Client: The target is a BMC domain-containing protein from Veillonella: MDYRIIKAPTAGVSSILQRRIDMSAKLDVKSFEAIGLMQGKLCDMVFAADIAEKASGVTVVDVRGNCPQNLVMIAVFGDTASVETAMKKISEEIEHQKVIFRANPK

The starting antibody Fv, numbered sequentially along each chain, is: VH: QVQLVQSGAEVKKPGSSVKVSCKASGGSKRGYIISWVRQAPGQGLEWMGSIHVGAGTTNYAQKFQGRVTITADESTSTAYMELSSLRSEDTAVYYCARRNNGRFAHWGQGTLVTVSS VL: DIQMTQSPSSVSASVGDRVTITCRASQGIYNRLNWYQQKPGKAPKLLIYAADSLQSGVPSRFSGSGSGTDFTLTISSLQPEDFATYYCQQVYEKTTFGQGTKVEIK

Co-folded model of the target and the binder:
Amino acid sequence: MDYRIIKAPTAGVSSILQRRIDMSAKLDVKSFEAIGLMQGKLCDMVFAADIAEKASGVTVVDVRGNCPQNLVMIAVFGDTASVETAMKKISEEIEHQKVIFRANPK
Amino acid sequence: QVQLVQSGAEVKKPGSSVKVSCKASGGSKRGYIISWVRQAPGQGLEWMGSIHVGAGTTNYAQKFQGRVTITADESTSTAYMELSSLRSEDTAVYYCARRNNGRFAHWGQGTLVTVSS
Amino acid sequence: DIQMTQSPSSVSASVGDRVTITCRASQGIYNRLNWYQQKPGKAPKLLIYAADSLQSGVPSRFSGSGSGTDFTLTISSLQPEDFATYYCQQVYEKTTFGQGTKVEIK
Repeated sequence: MDYRIIKAPTAGVSSILQRRIDMSAKLDVKSFEAIGLMQGKLCDMVFAADIAEKASGVTVVDVRGNCPQNLVMIAVFGDTASVETAMKKISEEIEHQKVIFRANPK
Repeated sequence: QVQLVQSGAEVKKPGSSVKVSCKASGGSKRGYIISWVRQAPGQGLEWMGSIHVGAGTTNYAQKFQGRVTITADESTSTAYMELSSLRSEDTAVYYCARRNNGRFAHWGQGTLVTVSS
Repeated sequence: DIQMTQSPSSVSASVGDRVTITCRASQGIYNRLNWYQQKPGKAPKLLIYAADSLQSGVPSRFSGSGSGTDFTLTISSLQPEDFATYYCQQVYEKTTFGQGTKVEIK
């Protein structure tokens, strides 16, 4: 599962993301120190969102947009270290699930 | 409510070390950052370093690299700052603050450390 | 570490005056700049974040501007409660405070 971390996002990046998140979230994107981005299938992104929120003090939202492959993007906002911790934990938990499923050879 | 309570004032001799504690209460218990800032009498604010309590990662100002050690005990919600090889110019009020996306919204009461012979 | 240099060191002004304080970073920091007010014996209070965004509860006579390396805090009409020391803070890489600007009554 690949992710990107944008540290100290520029005004342009903040504006792009602000337009693509639900206005009811009442979220001011430019107020956050870092942004983690991850894209994948819906079930994976819902799982990732739960992991991120449990791992550290971050805010997670979906990023609206159309993708021909039915990919969904989530954005993880917070302090740089909190975002790094959350994104690393997501990657570890997904890899852990793969190991569990592979650990039962015939 | 977030509250930060620091240990009491200290008087130290040159060459010794001081360890100041900062107990956090209220607020999120997951993934918060405690920063340490000092202010010498009549002088400005000087950031020393920070620790992410959940991840344990630290950052230090270059001026204090090698002399400052910041640690935390997540089970007691307490952060520590230890400054070694004390000199008279280290006399200052030492603050802890909770960093929220770069902003210092909550500060401890300050700990006066006096370095004299 | 990124150096932050404030000008002037002090300002002597009267109530109603327009006061301008500048802050210069030793390298580009985009808009990752905050401004604080500190009164004697008190912890600093946040005024401006992201270079130009007014913190909730802060009077509109305070404003911030700038990006990159050069930043300005403006008090449009100085009030008696505004006599204090002001600090800029970069939050692009680690963090660094300026040396402070004391605003005094003339």

Consultant: Every structure here, and every verdict on binding, is computed rather than measured.

Client: I need a binder at least as good as the starting design. Does changing heavy-chain isoleucine 33 to phenylalanine and asparagine 100 to leucine clear that bar?

Consultant: No, it is predicted to fall far short. In the starting design, Ile33 rests against the target's Asp79, which Asn100 only grazes. The variant has no reliable docked position, so neither substitution can be singled out.

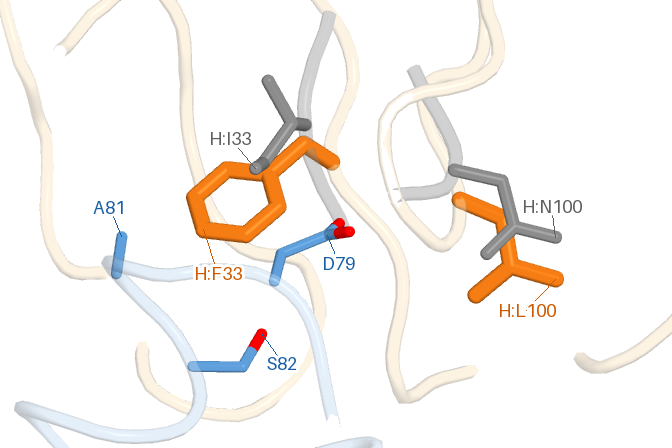
Heavy-chain Phe33 and Leu100 near Asp79, Ala81 and Ser82, with old side chains gray, new ones orange and target residues blue. These views use one predicted model apiece and draw its polar contacts as dashes; the text counts only contacts that most of the models share.

Client: Might you tell me if heavy-chain arginine 30 to serine makes a weaker binder?

Consultant: Not weaker, just about equivalent in the predictions. In CDR-H1, Arg30 lies against the target's Lys54 and Ser56 and hydrogen-bonds to the backbone of Glu53 and Gly57. Serine makes only a hydrogen bond to Ser56, so the long, charged side chain seems dispensable. The running best stays.

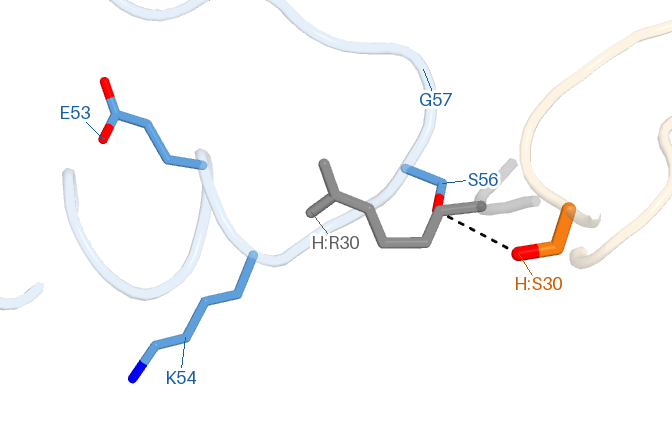
Heavy-chain arginine 30 to serine, near target Glu53, Lys54, Ser56 and Gly57.

Client: Is it an upgrade to change heavy-chain glycine 31 to tyrosine, isoleucine 33 to lysine, histidine 52 to leucine and threonine 57 to valine?

Consultant: No, it's a large predicted downgrade. The original residues face the target's Asp79, Ala81 and Ser82, with Gly31's backbone and His52 both hydrogen-bonding to Ser82. No trustworthy complex emerges to show which substitution matters.

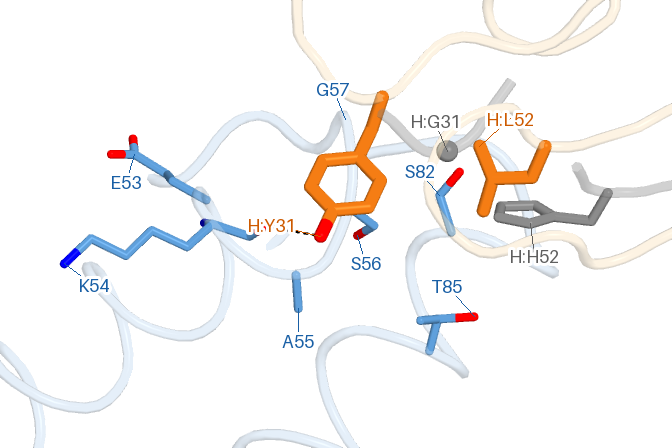
Heavy-chain Tyr31 and Leu52 near target residues Glu53 to Gly57, Ser82 and Thr85.

Client: True or false: heavy-chain glycine 102 to asparagine, with light-chain tyrosine 30 to phenylalanine, valine 91 to leucine and tyrosine 92 to serine, would cost binding.

Consultant: True, much predicted binding is lost. Gly102 and Val91 skim the target's Glu33, while Tyr30 and Tyr92 lean on its Thr10 and Ala8. Crowding near Glu33 or losing an aromatic ring could hurt, but the variant's placement is too uncertain to say.

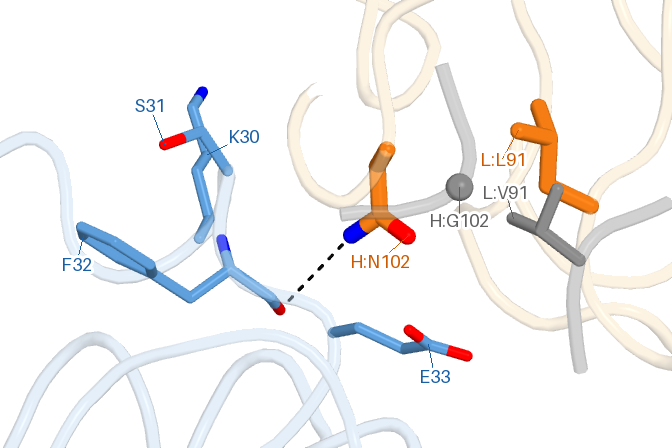
Heavy-chain Asn102 and light-chain Leu91 near target residues Lys30 to Glu33.

Client: Does binding survive heavy-chain glycine 31 to serine, arginine 99 to asparagine and arginine 103 to glycine, plus light-chain arginine 32 to glutamine?

Consultant: No, it weakens sharply in the model, with no dependable docking. Arg99 forms a salt bridge with the target's Glu33, Arg103 hydrogen-bonds to its Ser31 backbone, and Arg32 to its Pro9 and Phe32 backbone. Removing three positive charges near an acidic patch is a plausible cause.

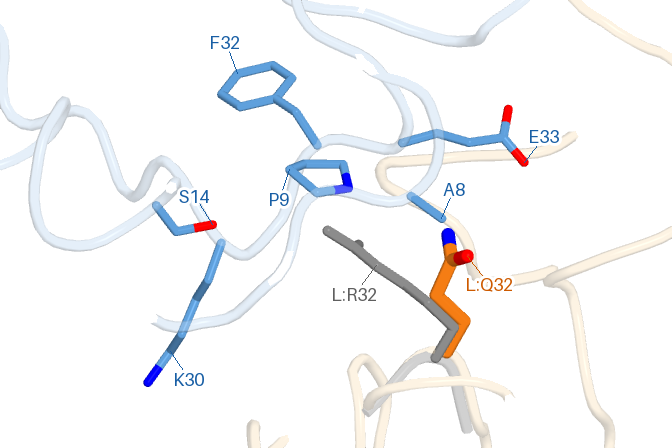
Light-chain arginine 32 to glutamine, laid onto the earlier pose near target Ala8, Pro9, Phe32 and Glu33.

Client: Determine whether binding rises after heavy-chain isoleucine 33 to valine and glycine 102 to phenylalanine, with light-chain serine 53 to arginine and valine 91 to phenylalanine.

Consultant: No, predicted binding falls. Phe102 settles against the target's Ser31, Phe32 and Glu33, and Arg53 hydrogen-bonds to its Lys30 backbone. But Val33 hardly reaches target Asp79, Phe91 finds no steady partner, and heavy-chain Asn101 loses contacts with target Glu33, Gly78 and Asp79. The added bulk may displace CDR-H3.

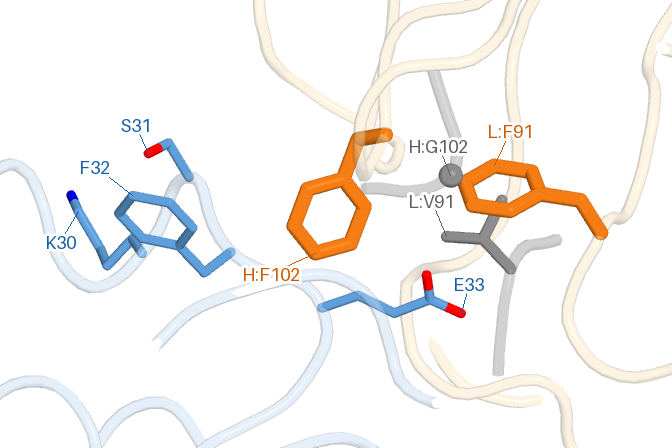
Heavy-chain Phe102 and light-chain Phe91 near target residues Lys30 to Glu33.

Client: Does heavy-chain histidine 52 to leucine, with light-chain glutamate 93 to aspartate, at least match the running best?

Consultant: Yes, and it is predicted to surpass it, so both carry forward. In CDR-H2, Leu52 gives up histidine's hydrogen bond to the target's Ser82 but stays against Ala81, a suitable nonpolar partner. Neither residue at 93 has a steady target contact. Light-chain Arg32 loses some contacts, while heavy-chain Arg99 gains a second salt bridge, to target Asp79. That may explain the gain, though neither substitution is isolated.

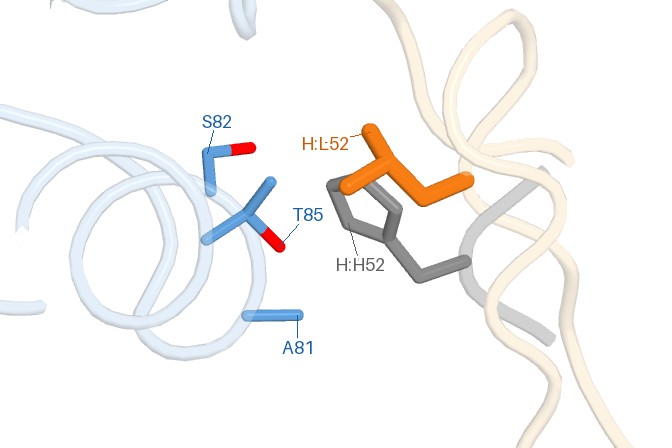
Heavy-chain histidine 52 to leucine, near target Ala81, Ser82 and Thr85.

Client: I was wondering whether light-chain valine 91 to histidine weakens the binder.

Consultant: Not weaker; stronger, in fact, by prediction. In CDR-L3, valine only brushes the target's Glu33, whereas histidine lies against it and forms a hydrogen bond. A polar ring likely suits that carboxylate better than a hydrocarbon does. His91 joins the running best.

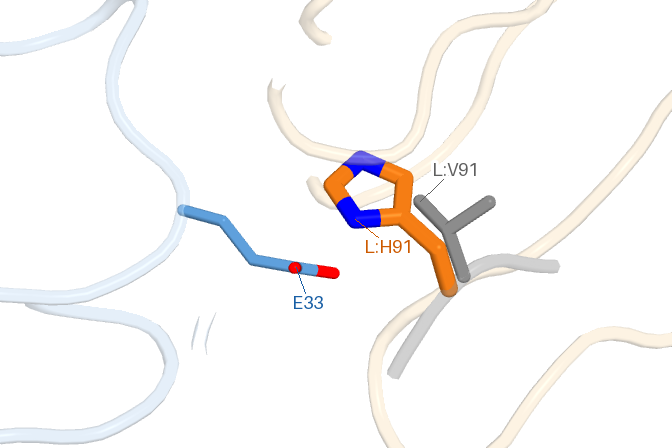
Light-chain valine 91 to histidine, beside target Glu33.

Client: Is light-chain histidine 91 to alanine an upgrade?

Consultant: No, it's a computed downgrade. Alanine scarcely reaches the target's Glu33 and cannot replace the hydrogen bond. Heavy-chain Asn101 and light-chain Arg32 also lose contacts with Glu33, suggesting that histidine helps organize its neighbors.

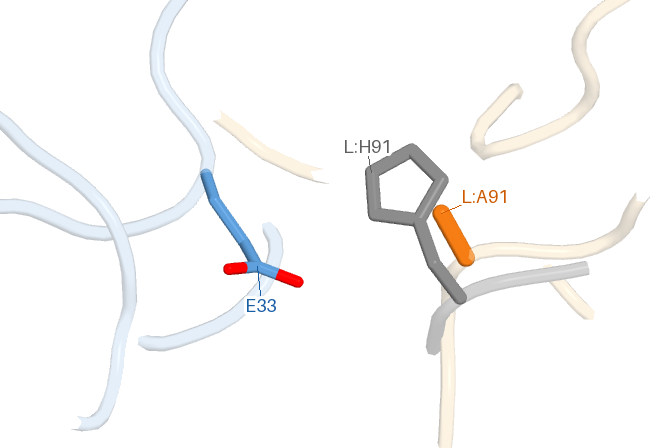
Light-chain histidine 91 to alanine, beside target Glu33.

Client: True or false: heavy-chain glycine 31 to serine, threonine 57 to valine, glycine 102 to asparagine and arginine 103 to serine would cost binding.

Consultant: True, the expected loss is large, and no convincing complex forms. In the running best, Gly31, Gly102 and Arg103 hydrogen-bond to the target's Gly57, Asp79 and Ser31 respectively, while Thr57 grazes its Thr85. Both glycines bond through their backbones, so side chains might disturb the loops, but the cause is unresolved.

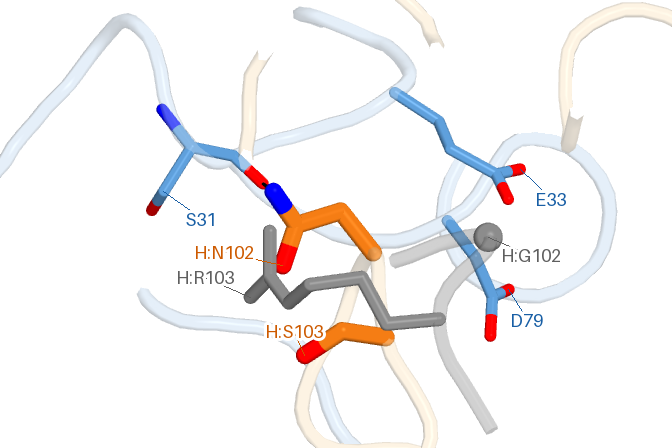
Heavy-chain Asn102 and Ser103 near target Ser31, Glu33 and Asp79.

Client: Does binding survive light-chain histidine 91 to methionine intact?

Consultant: No, predicted binding weakens greatly, and the variant cannot be placed with confidence. Methionine has comparable bulk but cannot donate histidine's hydrogen bond to the target's Glu33, so filling the space appears insufficient.

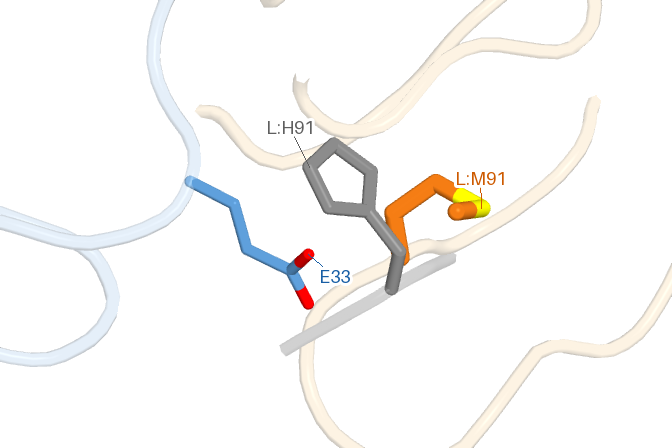
Light-chain histidine 91 to methionine, beside target Glu33.

Client: Determine whether binding rises after heavy-chain asparagine 100 to leucine.

Consultant: No, it stays about flat in the model. Either residue merely skims the target's Asp79, which may explain the tolerance, although neighboring Asn101 slips away from target Glu33. The running best is unchanged.

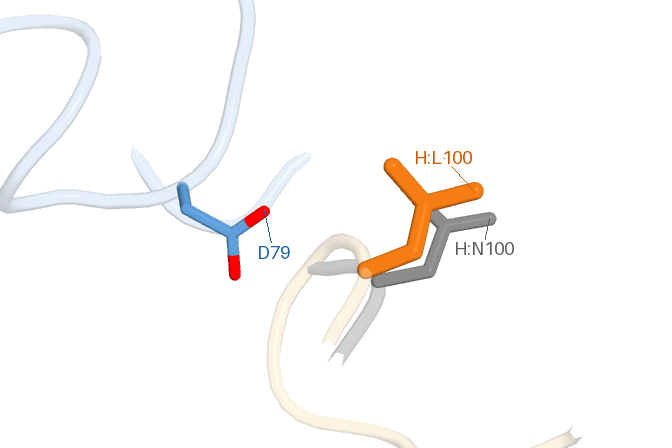
Heavy-chain asparagine 100 to leucine, beside target Asp79.

Client: Consider heavy-chain arginine 30 to lysine, glycine 31 to leucine, isoleucine 33 to phenylalanine and asparagine 100 to leucine. Does that clear the bar?

Consultant: Yes, it is predicted to surpass the running best, and all four carry forward. Lys30 and Leu31 lose the hydrogen bonds to the target's Lys54 and Gly57 backbone, and Leu100 remains peripheral. But Phe33 covers target Ala81 as well as Asp79, and the unchanged heavy-chain Tyr32 now meets target Ser56 and Gly57 and hydrogen-bonds to Asp79. CDR-H1 seems to reseat itself, with no single substitution earning the credit. Phe33 and Leu100 fare badly in the first step, so their surroundings apparently matter.

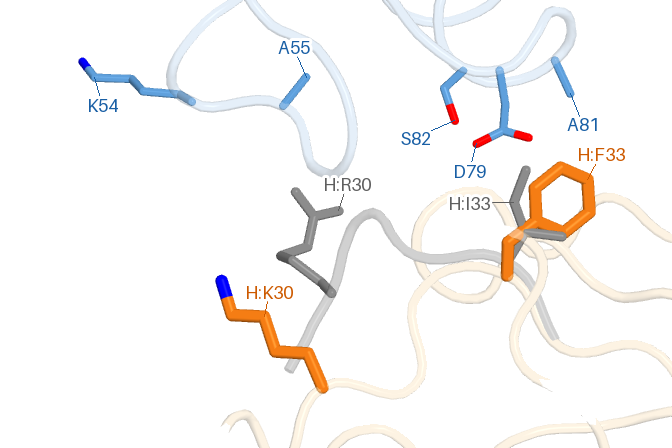
Heavy-chain Phe33 and Lys30 near target Lys54, Ala55, Asp79, Ala81 and Ser82.

Client: Might heavy-chain arginine 99 to asparagine make a weaker binder?

Consultant: Yes, a far weaker one by prediction. From CDR-H3, Arg99 forms salt bridges with both Glu33 and Asp79 of the target. Short, neutral asparagine just grazes Asp79, and heavy-chain Tyr32 loses its newly gained contacts. The arginine probably anchors this region.

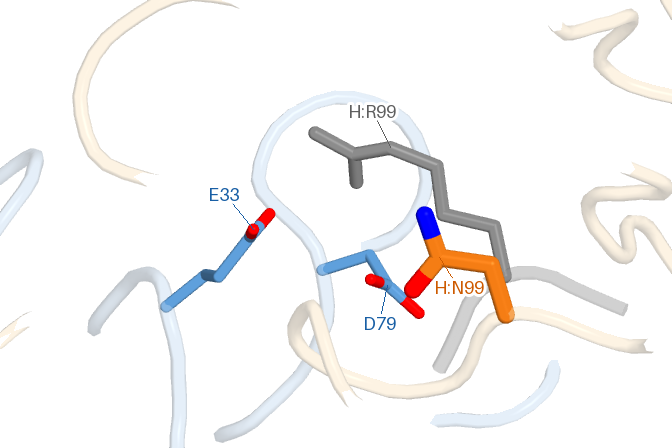
Heavy-chain arginine 99 to asparagine, near target Glu33 and Asp79.

Client: Is light-chain arginine 32 to methionine, with histidine 91 to alanine, an upgrade?

Consultant: No, it's a steep predicted downgrade, without a credible docked structure. Arg32 rests on the target's Ala8 and hydrogen-bonds to the backbone of Glu33, the residue His91 also engages. Neither new side chain can donate such a bond. Ala91 alone costs less in an earlier design, hinting that Arg32 contributes too.

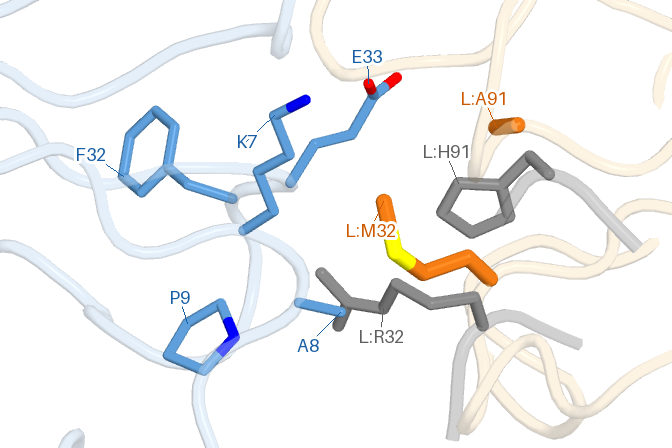
Light-chain Met32 and Ala91 near target Lys7, Ala8, Pro9, Phe32 and Glu33.

Client: True or false: heavy-chain arginine 99 to tyrosine would cost binding.

Consultant: True, and the computed loss is large. Tyrosine touches the target's Glu33 and Asp79 and hydrogen-bonds to Glu33, yet both salt bridges vanish and heavy-chain Tyr32 loses packing. Taken with the asparagine result, this suggests the site needs positive charge as well as reach.

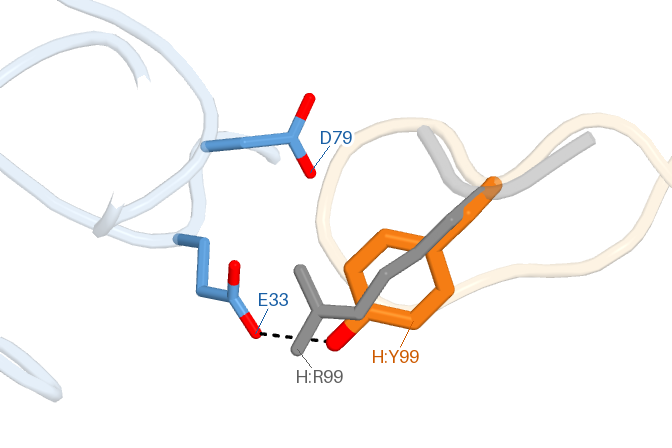
Heavy-chain arginine 99 to tyrosine, near target Glu33 and Asp79.

Client: Does binding survive heavy-chain tyrosine 32 to valine, phenylalanine 33 to histidine and arginine 103 to serine, plus light-chain alanine 50 to glutamate?

Consultant: No, it is expected to weaken severely, and the docking becomes unreliable. Tyr32 hydrogen-bonds to the target's Gly57, Asp79 and Ser82, which valine's side chain cannot do. Phe33's packing and Arg103's bond to target Ser31 are also at stake, while Ala50 only brushes target Lys30. The individual effects cannot be separated.

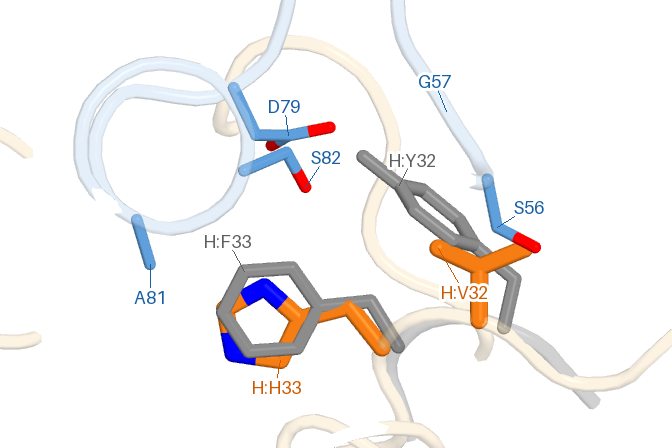
Heavy-chain Val32 and His33, laid onto the earlier pose near target Ser56, Gly57, Asp79, Ala81 and Ser82.

Client: Which design comes out best overall?

Consultant: The one with heavy-chain Lys30, Leu31, Phe33, Leu52 and Leu100, and light-chain His91 and Asp93. It is predicted to bind far better than the start, with a confidently modelled interface: VH: QVQLVQSGAEVKKPGSSVKVSCKASGGSKKLYFISWVRQAPGQGLEWMGSILVGAGTTNYAQKFQGRVTITADESTSTAYMELSSLRSEDTAVYYCARRLNGRFAHWGQGTLVTVSS VL: DIQMTQSPSSVSASVGDRVTITCRASQGIYNRLNWYQQKPGKAPKLLIYAADSLQSGVPSRFSGSGSGTDFTLTISSLQPEDFATYYCQQHYDKTTFGQGTKVEIK

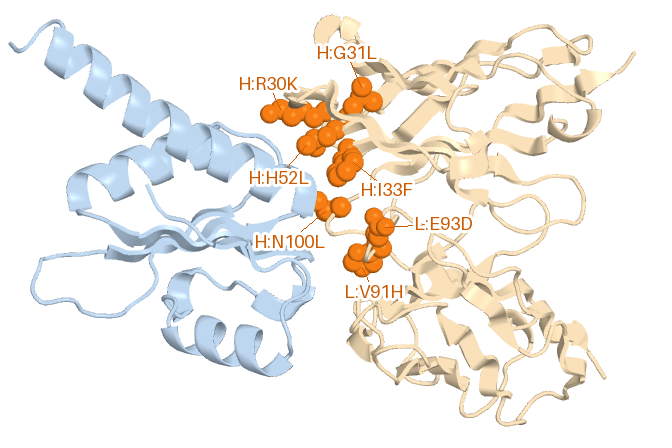
The final complex, target pale blue and binder pale orange, with side chains that differ from the start as orange spheres.

Client: What does this target want from a binder?

Consultant: The predictions favor charge and hydrogen bonds around its Glu33 and Asp79. Single substitutions support this most clearly for heavy-chain Arg99, which bridges both acids, and light-chain His91, which bonds to Glu33.

The modelled contacts also favor aromatic heavy-chain Tyr32 and Phe33 around the target's Asp79, Ala81 and Ser82, with nonpolar Leu52 against Ala81. Heavy-chain Asn101, Gly102 and Arg103 supply hydrogen bonds, largely to the target's backbone, while light-chain Tyr30, Arg32 and Tyr92 gather around its Ala8. Heavy-chain positions 30 and 100 look tolerant.

The predictions disfavor neutral residues at heavy-chain 99 and nonpolar ones at light-chain 91. Enlarging heavy-chain Gly102 or replacing the arginines at heavy-chain 103 and light-chain 32 also looks risky, though that evidence comes only from combined substitutions.